The binder, a nanobody, covered a patch of holo-[acyl-carrier-protein] synthase from Oscillospiraceae where helices meet a loop, a surface of hydrophobic side chains mixed with arginines.

Target sequence: MLRCGCDIIEIERIKKSMEDPRFLQRVFTAGERDYFTQKNSAPQTVAGVFAAKEALVKLVGTGFRGLSFTDIEVVHTPQGKPYYRLAPRAAARLGDYEQLDLSISHDTGRAMAVAVCL

Starting nanobody: QVQLQESGGGLVQPGGSLRLSCAASGFSVSDYNMGWFRQAPGKEREFVAASDLIFGTTNYADSVKGRFTISTDNAKNTVYLQMNSLNSGDTAVYYCAALKLGPGPLSEAEYYDYWGQGTQVTVSS

Predicted structure:
């Protein structure tokens, strides 16, 4: 069954949150933080990854209740394509699927992500 | 083992003020988005206010903006709801709720992990 979720966020909100070092630690995995460093910690990059986590939550609904932001990891291929890597407890709650796909985009003020699951 | 205990409800005249308290045990309020909801008889539970620790902001329902203030005291592990300029539409049972820091909308009751038993607020002349 086709399912989708999306999220849009103001990049400036993320930029302000990045002033608190606990924000990055609480929301993002070590792998994601390493990726951000490779991208010079650009706020649009961080905002896109945050939006991707929220998009997946909207796709699942209340099934992800009680999970941490770090149970949802966004990984990038060498070519830059994002995809999800889920902690076992998050994967279990998503259930069976044939495909889980992710797209991230931004402009000068906002970032958005779309999650699609088949 | 997790518990939320509301207090401070009561009877108040229109235009009056009350401060609700929510004492938490079994977890630290500094690790949770804390929220307040209310439910009038015969109505669905509605969002009142929540703290968003990820963004360092507070969110309010339109009906209470400018009149209600949510705050926390981490040392006492307690969340407050200061309610000013009360009117009859504010009469309800008020519930404290906790959502573990994680993804999910703060204004939707179904996402909250823990709930208190509620405290009655009655606004009448």
């Amino acid at each position: 069954m086709l399912r989708c979720g999306c999220d849009i966020i103001e990049i400036e909100r993320i930029k302000k949150s990045m002033e608190d070092p606990r924000f990055l630690q609480r929301v993002f995995t070590a792998g994601e933080r390493d990726y951000f460093t490779q991208k010079n910690s650009a706020p649009q990059t961080v905002a896109g990854v945050f939006a991707a986590k929220e998009a997946l939550v909207k796709l699942v609904g209340t099934g992800f209740r009680g999970l941490s932001f770090t149970d949802i990891e966004v990984v990038h291929t060498p070519q830059g394509k994002p995809y999800y890597r889920l902690a076992p407890r998050a994967a279990a709650r998503l259930g069976d699927y044939e495909q889980l796909d992710l797209s991230i985009s931004h402009d000068t003020g906002r970032a958005m992500a779309v999650a699609v699951c088949l | 083992q997790v518990q939320l205990q509301e207090s401070g409800g009561g009877l108040v005249q229109p235009g009056g003020s009350l401060r609700l308290s929510c004492a938490a045990s079994g977890f630290s309020v500094s690790d949770y988005n804390m929220g307040w909801f209310r439910q009038a008889p015969g109505k669905e539970r509605e969002f009142v206010a929540a703290s968003d620790l990820i963004f360092g902001t507070t969110n309010y329902a339109d009906s209470v903006k400018g009149r209600f203030t949510i705050s926390t005291d981490n040392a006492k592990n307690t969340v407050y709801l200061q309610m000013n300029s009360l009117n009859s539409g504010d009469t309800a049972v008020y519930y404290c709720a906790a959502l573990k820091l994680g993804p999910g909308p703060l204004s939707e009751a179904e996402y909250y992990d823990y709930w208190g038993q509620g405290t009655q607020v009655t606004v009448s002349s």

Numbering is sequential along each chain and follows no antibody scheme. All structures and outcomes here were computed, and none was confirmed by experiment.

At the start, the binder's CDR2 lay against the target's hydrophobic side chains, with I54 on target F23, V27 and F69, and F55 on target I9, R13, I14 and F50. In CDR3, L101 leaned on target R26, P103 rested on target V57, S68 and F69, and G104 made a backbone hydrogen bond to target E54. Binder E110 and Y111 met the target stretch from G61 to R65. Each trial edited the best binder so far, called the parent.

## Trial 1

L53I/T57S/L101F/P103F ranked worse than the starting design. Aromatic rings replaced both the leucine on target R26 and the proline on target V57, S68 and F69, while the CDR2 edits were conservative. The variant could not be placed reliably, so its contacts offered no explanation.

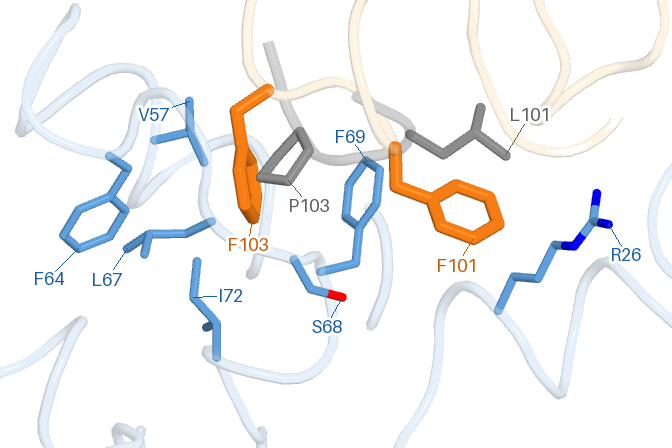
P103F and L101F are shown near target R26, V57 and F69, with old side chains gray, new ones orange and target residues blue. Here and below, any dashes link polar atoms that lie close in one sampled model; the description keeps to bonds found in a majority of the models.

## Trial 2

Predicted affinity fell with K100P/P103L/G104F/Y112L, and the binding geometry became uncertain. Binder G104 had hydrogen-bonded to target E54, whereas K100 and Y112 had only grazed the target loop. Removing a glycine and moving a proline may have changed the shapes CDR3 could adopt.

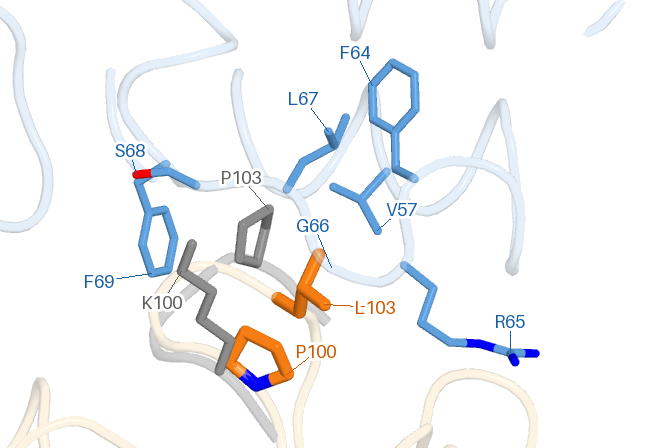
P103L and K100P, laid onto the parent's pose, appear beside target V57, G66 and F69.

## Trial 3

T58A/L101P/P103F ranked far better and became the parent. Binder F103 kept the proline's contacts, reached further to target K53, L67 and I72, and formed main-chain hydrogen bonds with the backbone of target G66 and L67. Binder P101 only brushed the surface, and position 58 stayed out of contact.

In CDR1, S30 gained a hydrogen bond and D31 a salt bridge to target R22. Binder I54 reached target F50, while contacts with target I14, G61 and T62 were lost. The ring probably filled a hydrophobic space that proline could not. Yet P103F was also in trial 1, so any benefit depended on the accompanying edits, perhaps on P101 shaping the loop.

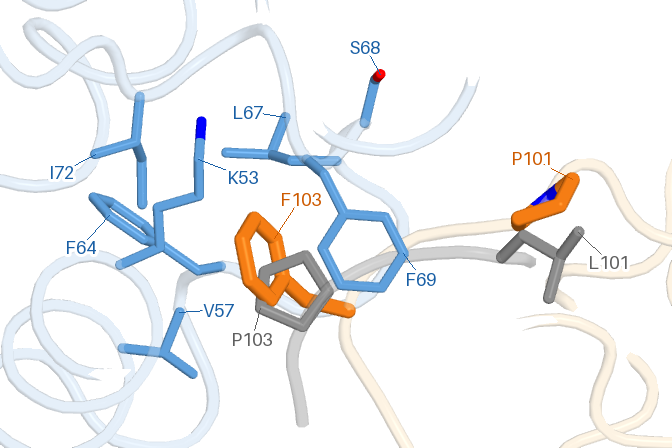
P103F and L101P are drawn with target K53, V57, L67, F69 and I72.

## Trial 4

With S30G/D31P/I54V/F103W, predicted affinity fell sharply. No dependable pose emerged. The edits removed the side chains that held target R22, shortened binder I54 and enlarged the ring at 103, so lost polar bonds, looser packing or crowding could each have contributed.

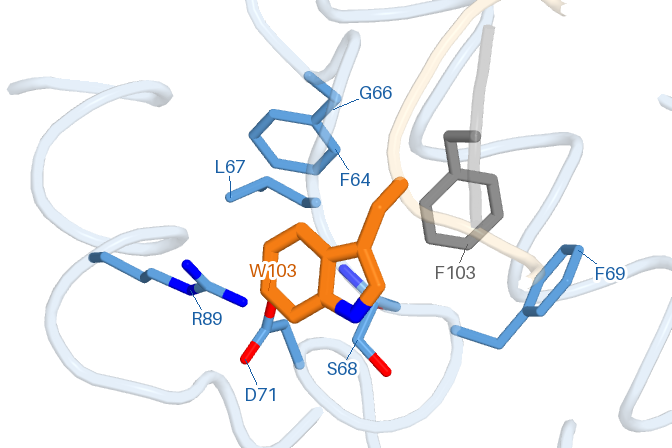
F103W is laid onto the parent's pose beside target F64, L67 and F69.

## Trial 5

P101L/G102E/P105A/Y111K ranked far worse, leaving the binder's placement in doubt. Binder P105 and Y111 had both lain against target R65, where a lysine would bring like charges together. Losing both prolines may also have loosened the loop around binder F103.

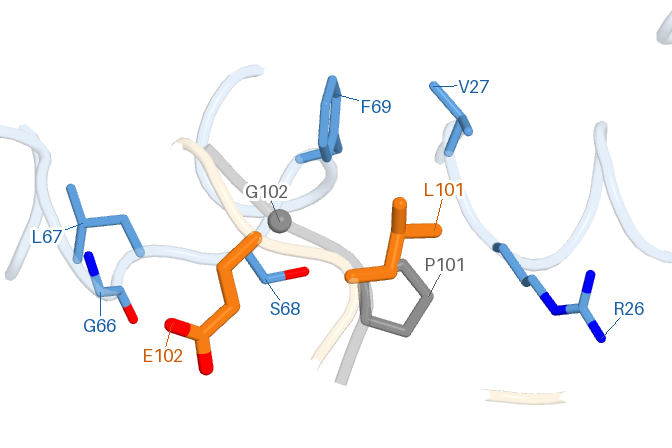
P101L and G102E appear with target R26, L67, S68 and F69.

## Trial 6

L53E/F55D/P105Q brought a large fall in predicted affinity. In the parent, L53 had rested on target R26, F55 on target I9, R13 and F50, and P105 on target R65. The new complex was too uncertain to read, but nearby arginines apparently did not compensate for putting acids where nonpolar side chains had packed.

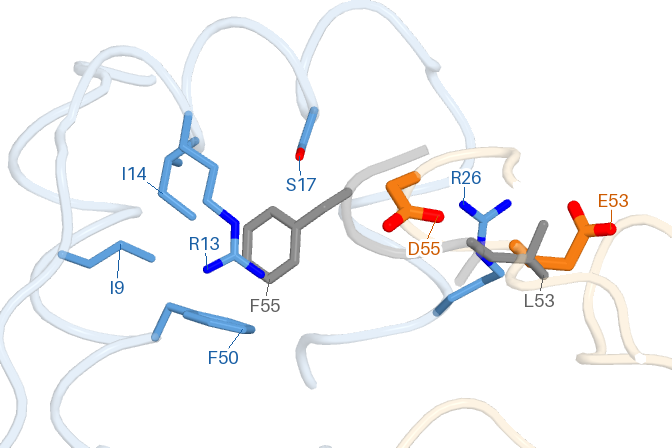
F55D and L53E are shown with target I9, R13, R26 and F50.

## Trial 7

S28D/F55Y/Y111N ranked worse. Binder Y55 stayed on target R13 and F50 but lost I9, perhaps because its hydroxyl suited that nonpolar corner poorly. The smaller N111 only skimmed target R65, and binder F103 lost target K53. Position 28 made no lasting contact before or after, so thinner packing seemed the likelier cause.

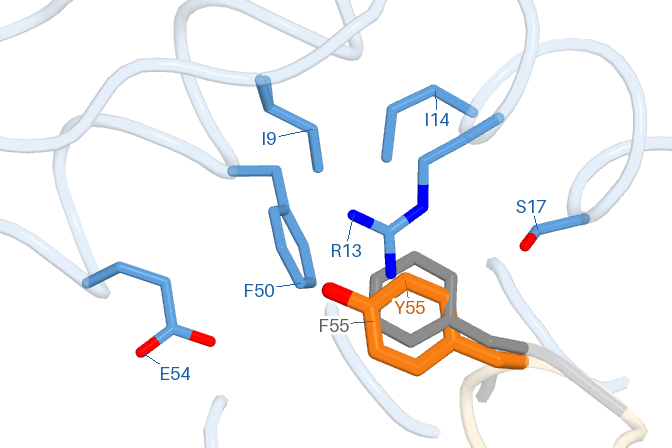
F55Y is drawn among target I9, R13 and F50.

## Trial 8

Predicted affinity dropped steeply with S30L/L53N/F55M/G102I, and the pose was unresolved. Leucine could not reproduce the serine's side-chain hydrogen bond to target R22, and methionine lacked the flat ring that had met target F50. A branched residue at binder position 102 may also have strained CDR3.

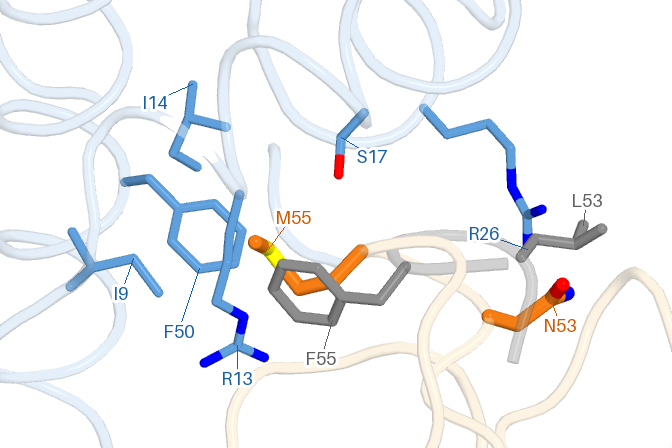
F55M and L53N appear beside target I9, R13, R26 and F50.

## Trial 9

S28D/S30A/L53M/I54M ranked far below the parent, without a trustworthy placement. Binder I54 had fitted among target F23, V27, F50 and F69, and a flexible methionine may have filled that site less well. Alanine also removed the hydroxyl bonded to target R22, and the effects could not be separated.

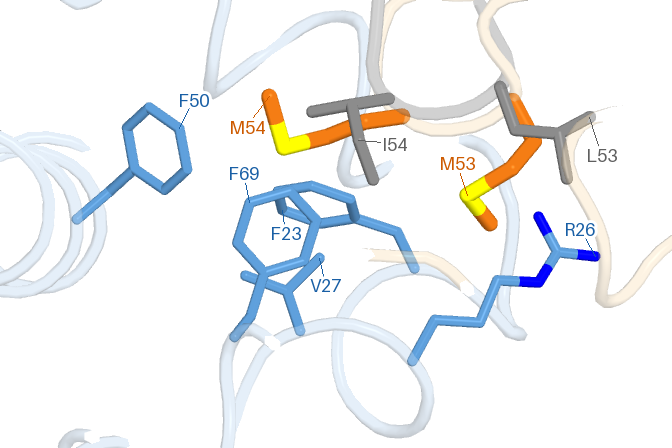
I54M and L53M are shown with target F23, R26, V27, F50 and F69.

## Trial 10

Predicted affinity rose with L53I/G56N/G102S/E108D, which became the parent. Binder S102 settled against target G66, where glycine had only brushed the neighbouring residues. Binder I53 kept the contact with target R26, D108 kept the salt bridge to target R65, and position 56 remained off the interface.

Binder P101 now packed against target F69, and F103 added target E54. This suggested a snugger CDR3, although no single edit could take the credit.

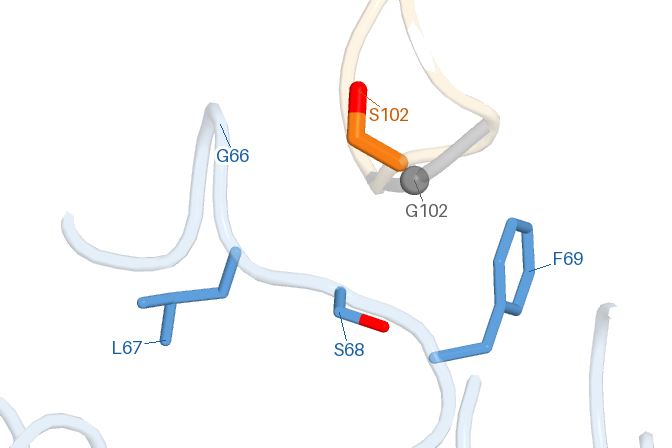
G102S is drawn beside target G66, L67, S68 and F69.

## Trial 11

I54W/F55D/S102V ranked far worse, and the binder shifted on the target. W54 lay on target R22, F23 and R26, without the isoleucine's contacts to target V27, F50 and F69. Binder D55 left the phenylalanine's site and only grazed target R22. Although V102 reached target F50, F103 lost target K53 and E54, and P105 lost target R65. Tryptophan was probably too bulky, and aspartate too polar, for the original CDR2 fit.

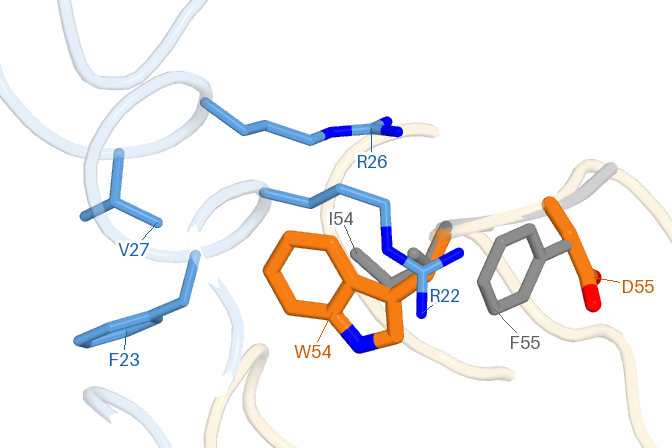
I54W and F55D appear near target R22, F23 and R26, with the parent laid onto the new pose.

## Trial 12

S30D/D31E/I53L/D108V lowered predicted affinity greatly. Binder D30 and E31 both formed salt bridges with target R22, and L53 still lay on target R26, but V108 gave up the bridge to target R65. Packing also thinned, as binder I54, P101 and F103 lost target R26, F69 and E54, respectively. Extra charge pairing in CDR1 apparently could not offset these losses.

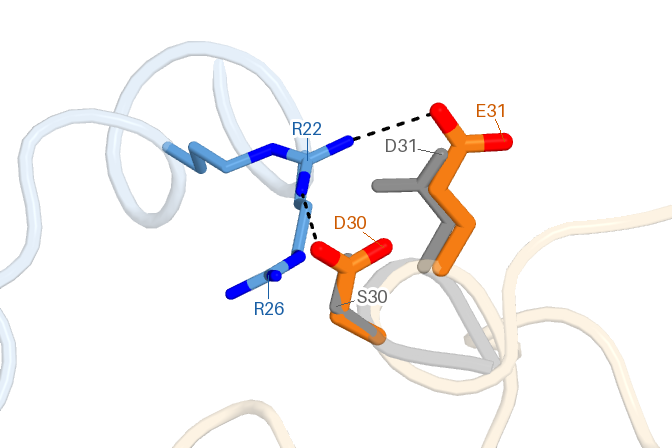
S30D and D31E are shown with target R22 and R26.

## Trial 13

The S30N/D31E/S102T/P105L variant ranked far worse. Neither N30 nor E31 held target R22. Binder L105 lost the proline's contact with target R65, and the salt bridge from binder D108 went too. T102 touched target L67 as well as G66, but releasing both arginines probably outweighed that gain.

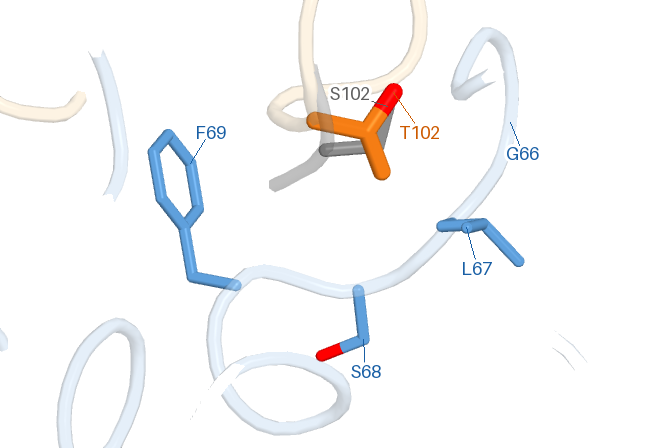
S102T is drawn against target G66, L67, S68 and F69.

## Trial 14

A steep fall in predicted affinity followed D31E/I53Q/P101M/S102W. Binder P101 and S102 had sat against target F69 and G66, where there may have been little room for tryptophan. With no reliable structure of the variant, crowding could not be distinguished from loss of the proline's rigidity or the other changes.

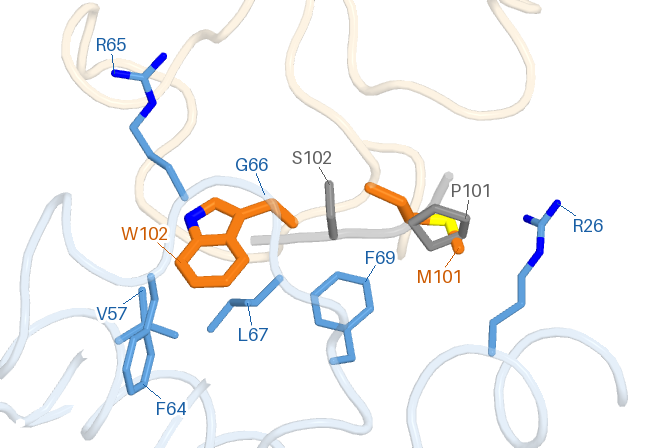
S102W and P101M appear with target R26, G66, L67 and F69.

## Trial 15

I54P/P101V/S102N/P105R ranked far worse and gave no clear binding mode. Proline at 54 may have disturbed both the isoleucine's hydrophobic packing and its backbone hydrogen bond to target S17. Binder R105 also put a positive charge at a position that had touched target R65.

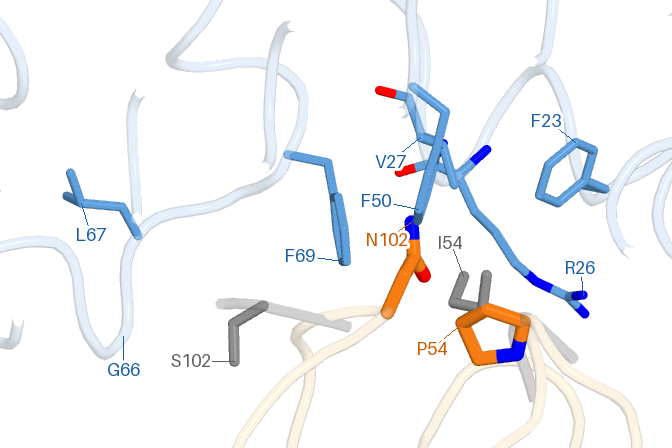
I54P and S102N are laid onto the parent's pose near target F23, V27, F50 and G66.

## Trial 16

Predicted affinity fell a long way with F55A/P101L/S102G/Y111F, and the binder could not be positioned with confidence. Alanine removed the ring that had covered target I9, R13 and F50, a plausible cost. The edits at 101 and 102 also restored the starting residues, possibly relaxing CDR3's fit against target F69 and G66.

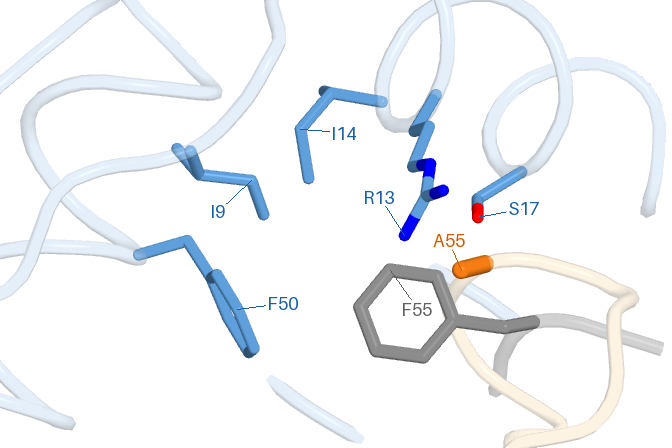
F55A is shown among target I9, R13 and F50.

## Trial 17

F55W/S102T/F103Q/Y111Q ranked far below the parent. The pose was uncertain, but polar glutamines had replaced rings that lay against target V57, L67, F69 and I72 in one case and target R65 and G66 in the other. Lost packing was a likely cause, and the larger binder W55 may have added to it.

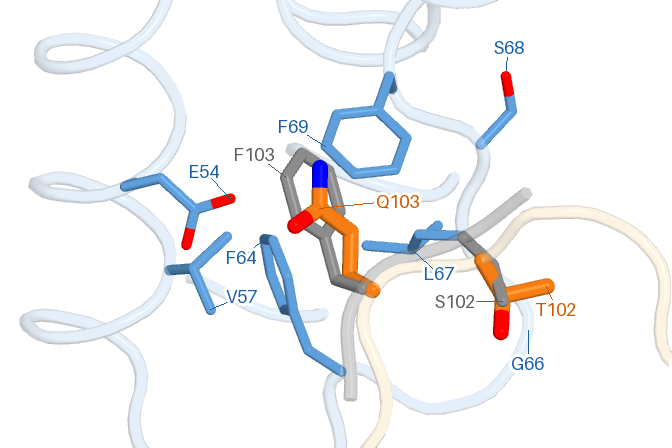
F103Q and S102T appear beside target V57, G66, L67 and F69.

## Trial 18

With S30N/P101S/S102A, predicted affinity fell heavily. Binder S101 met target G66 and hydrogen-bonded to the backbone of target L67, while A102 took over the contact with target F69. Binder E110 and Y111 gained contacts with target R65 and T62, respectively.

However, N30 kept only the backbone hydrogen bond to target R26, and binder D31 lost its salt bridge to target R22. Binder I54 also lost target R26, and F103 lost target K53. The new loop contacts seemed worth less than those given up.

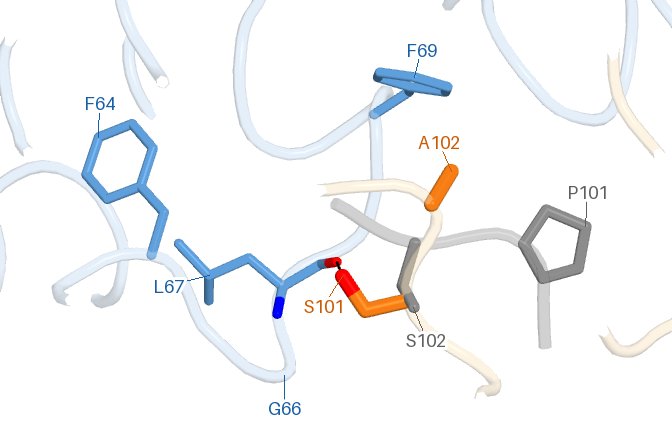
S102A and P101S are drawn with target G66, L67 and F69.

## The best design and what the target wants

The best design came from trial 10, carrying T58A/L101P/P103F together with L53I/G56N/G102S/E108D. It ranked far better than the start, and its interface was predicted with moderate confidence.

Final nanobody: QVQLQESGGGLVQPGGSLRLSCAASGFSVSDYNMGWFRQAPGKEREFVAASDIIFNTANYADSVKGRFTISTDNAKNTVYLQMNSLNSGDTAVYYCAALKPSFGPLSDAEYYDYWGQGTQVTVSS

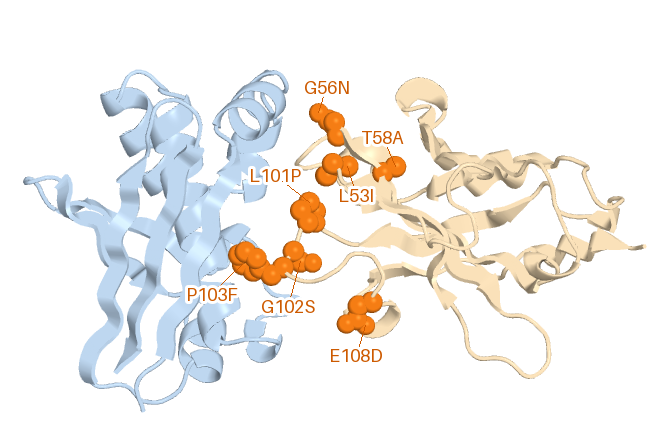
The whole final complex is shown with the target pale blue, the binder pale orange and side chains that differ from the start as orange spheres.

Because edits always came in groups, preferences at single positions are inferences. The predictions favored a hydrophobic core built from binder I54, F55 and F103: a branched aliphatic side chain among target F23, V27, F50 and F69, a phenyl ring on target I9, R13 and F50, and another against target V57, L67, F69 and I72, its backbone bonded to the target loop. Proline at 101 and a small serine at 102 accompanied the best CDR3 fit.

Around that core, the predictions favored partners for the target's arginines: a hydroxyl at binder 30 and an aspartate at 31 for target R22, an aliphatic side chain at 53 for target R26, and an acid at 108, alongside P105 and Y111, for target R65. They disfavored designs that put polar residues or tryptophan into the core, placed positive charge beside target R65, or let go of target R22 or R65, even when other contacts were gained.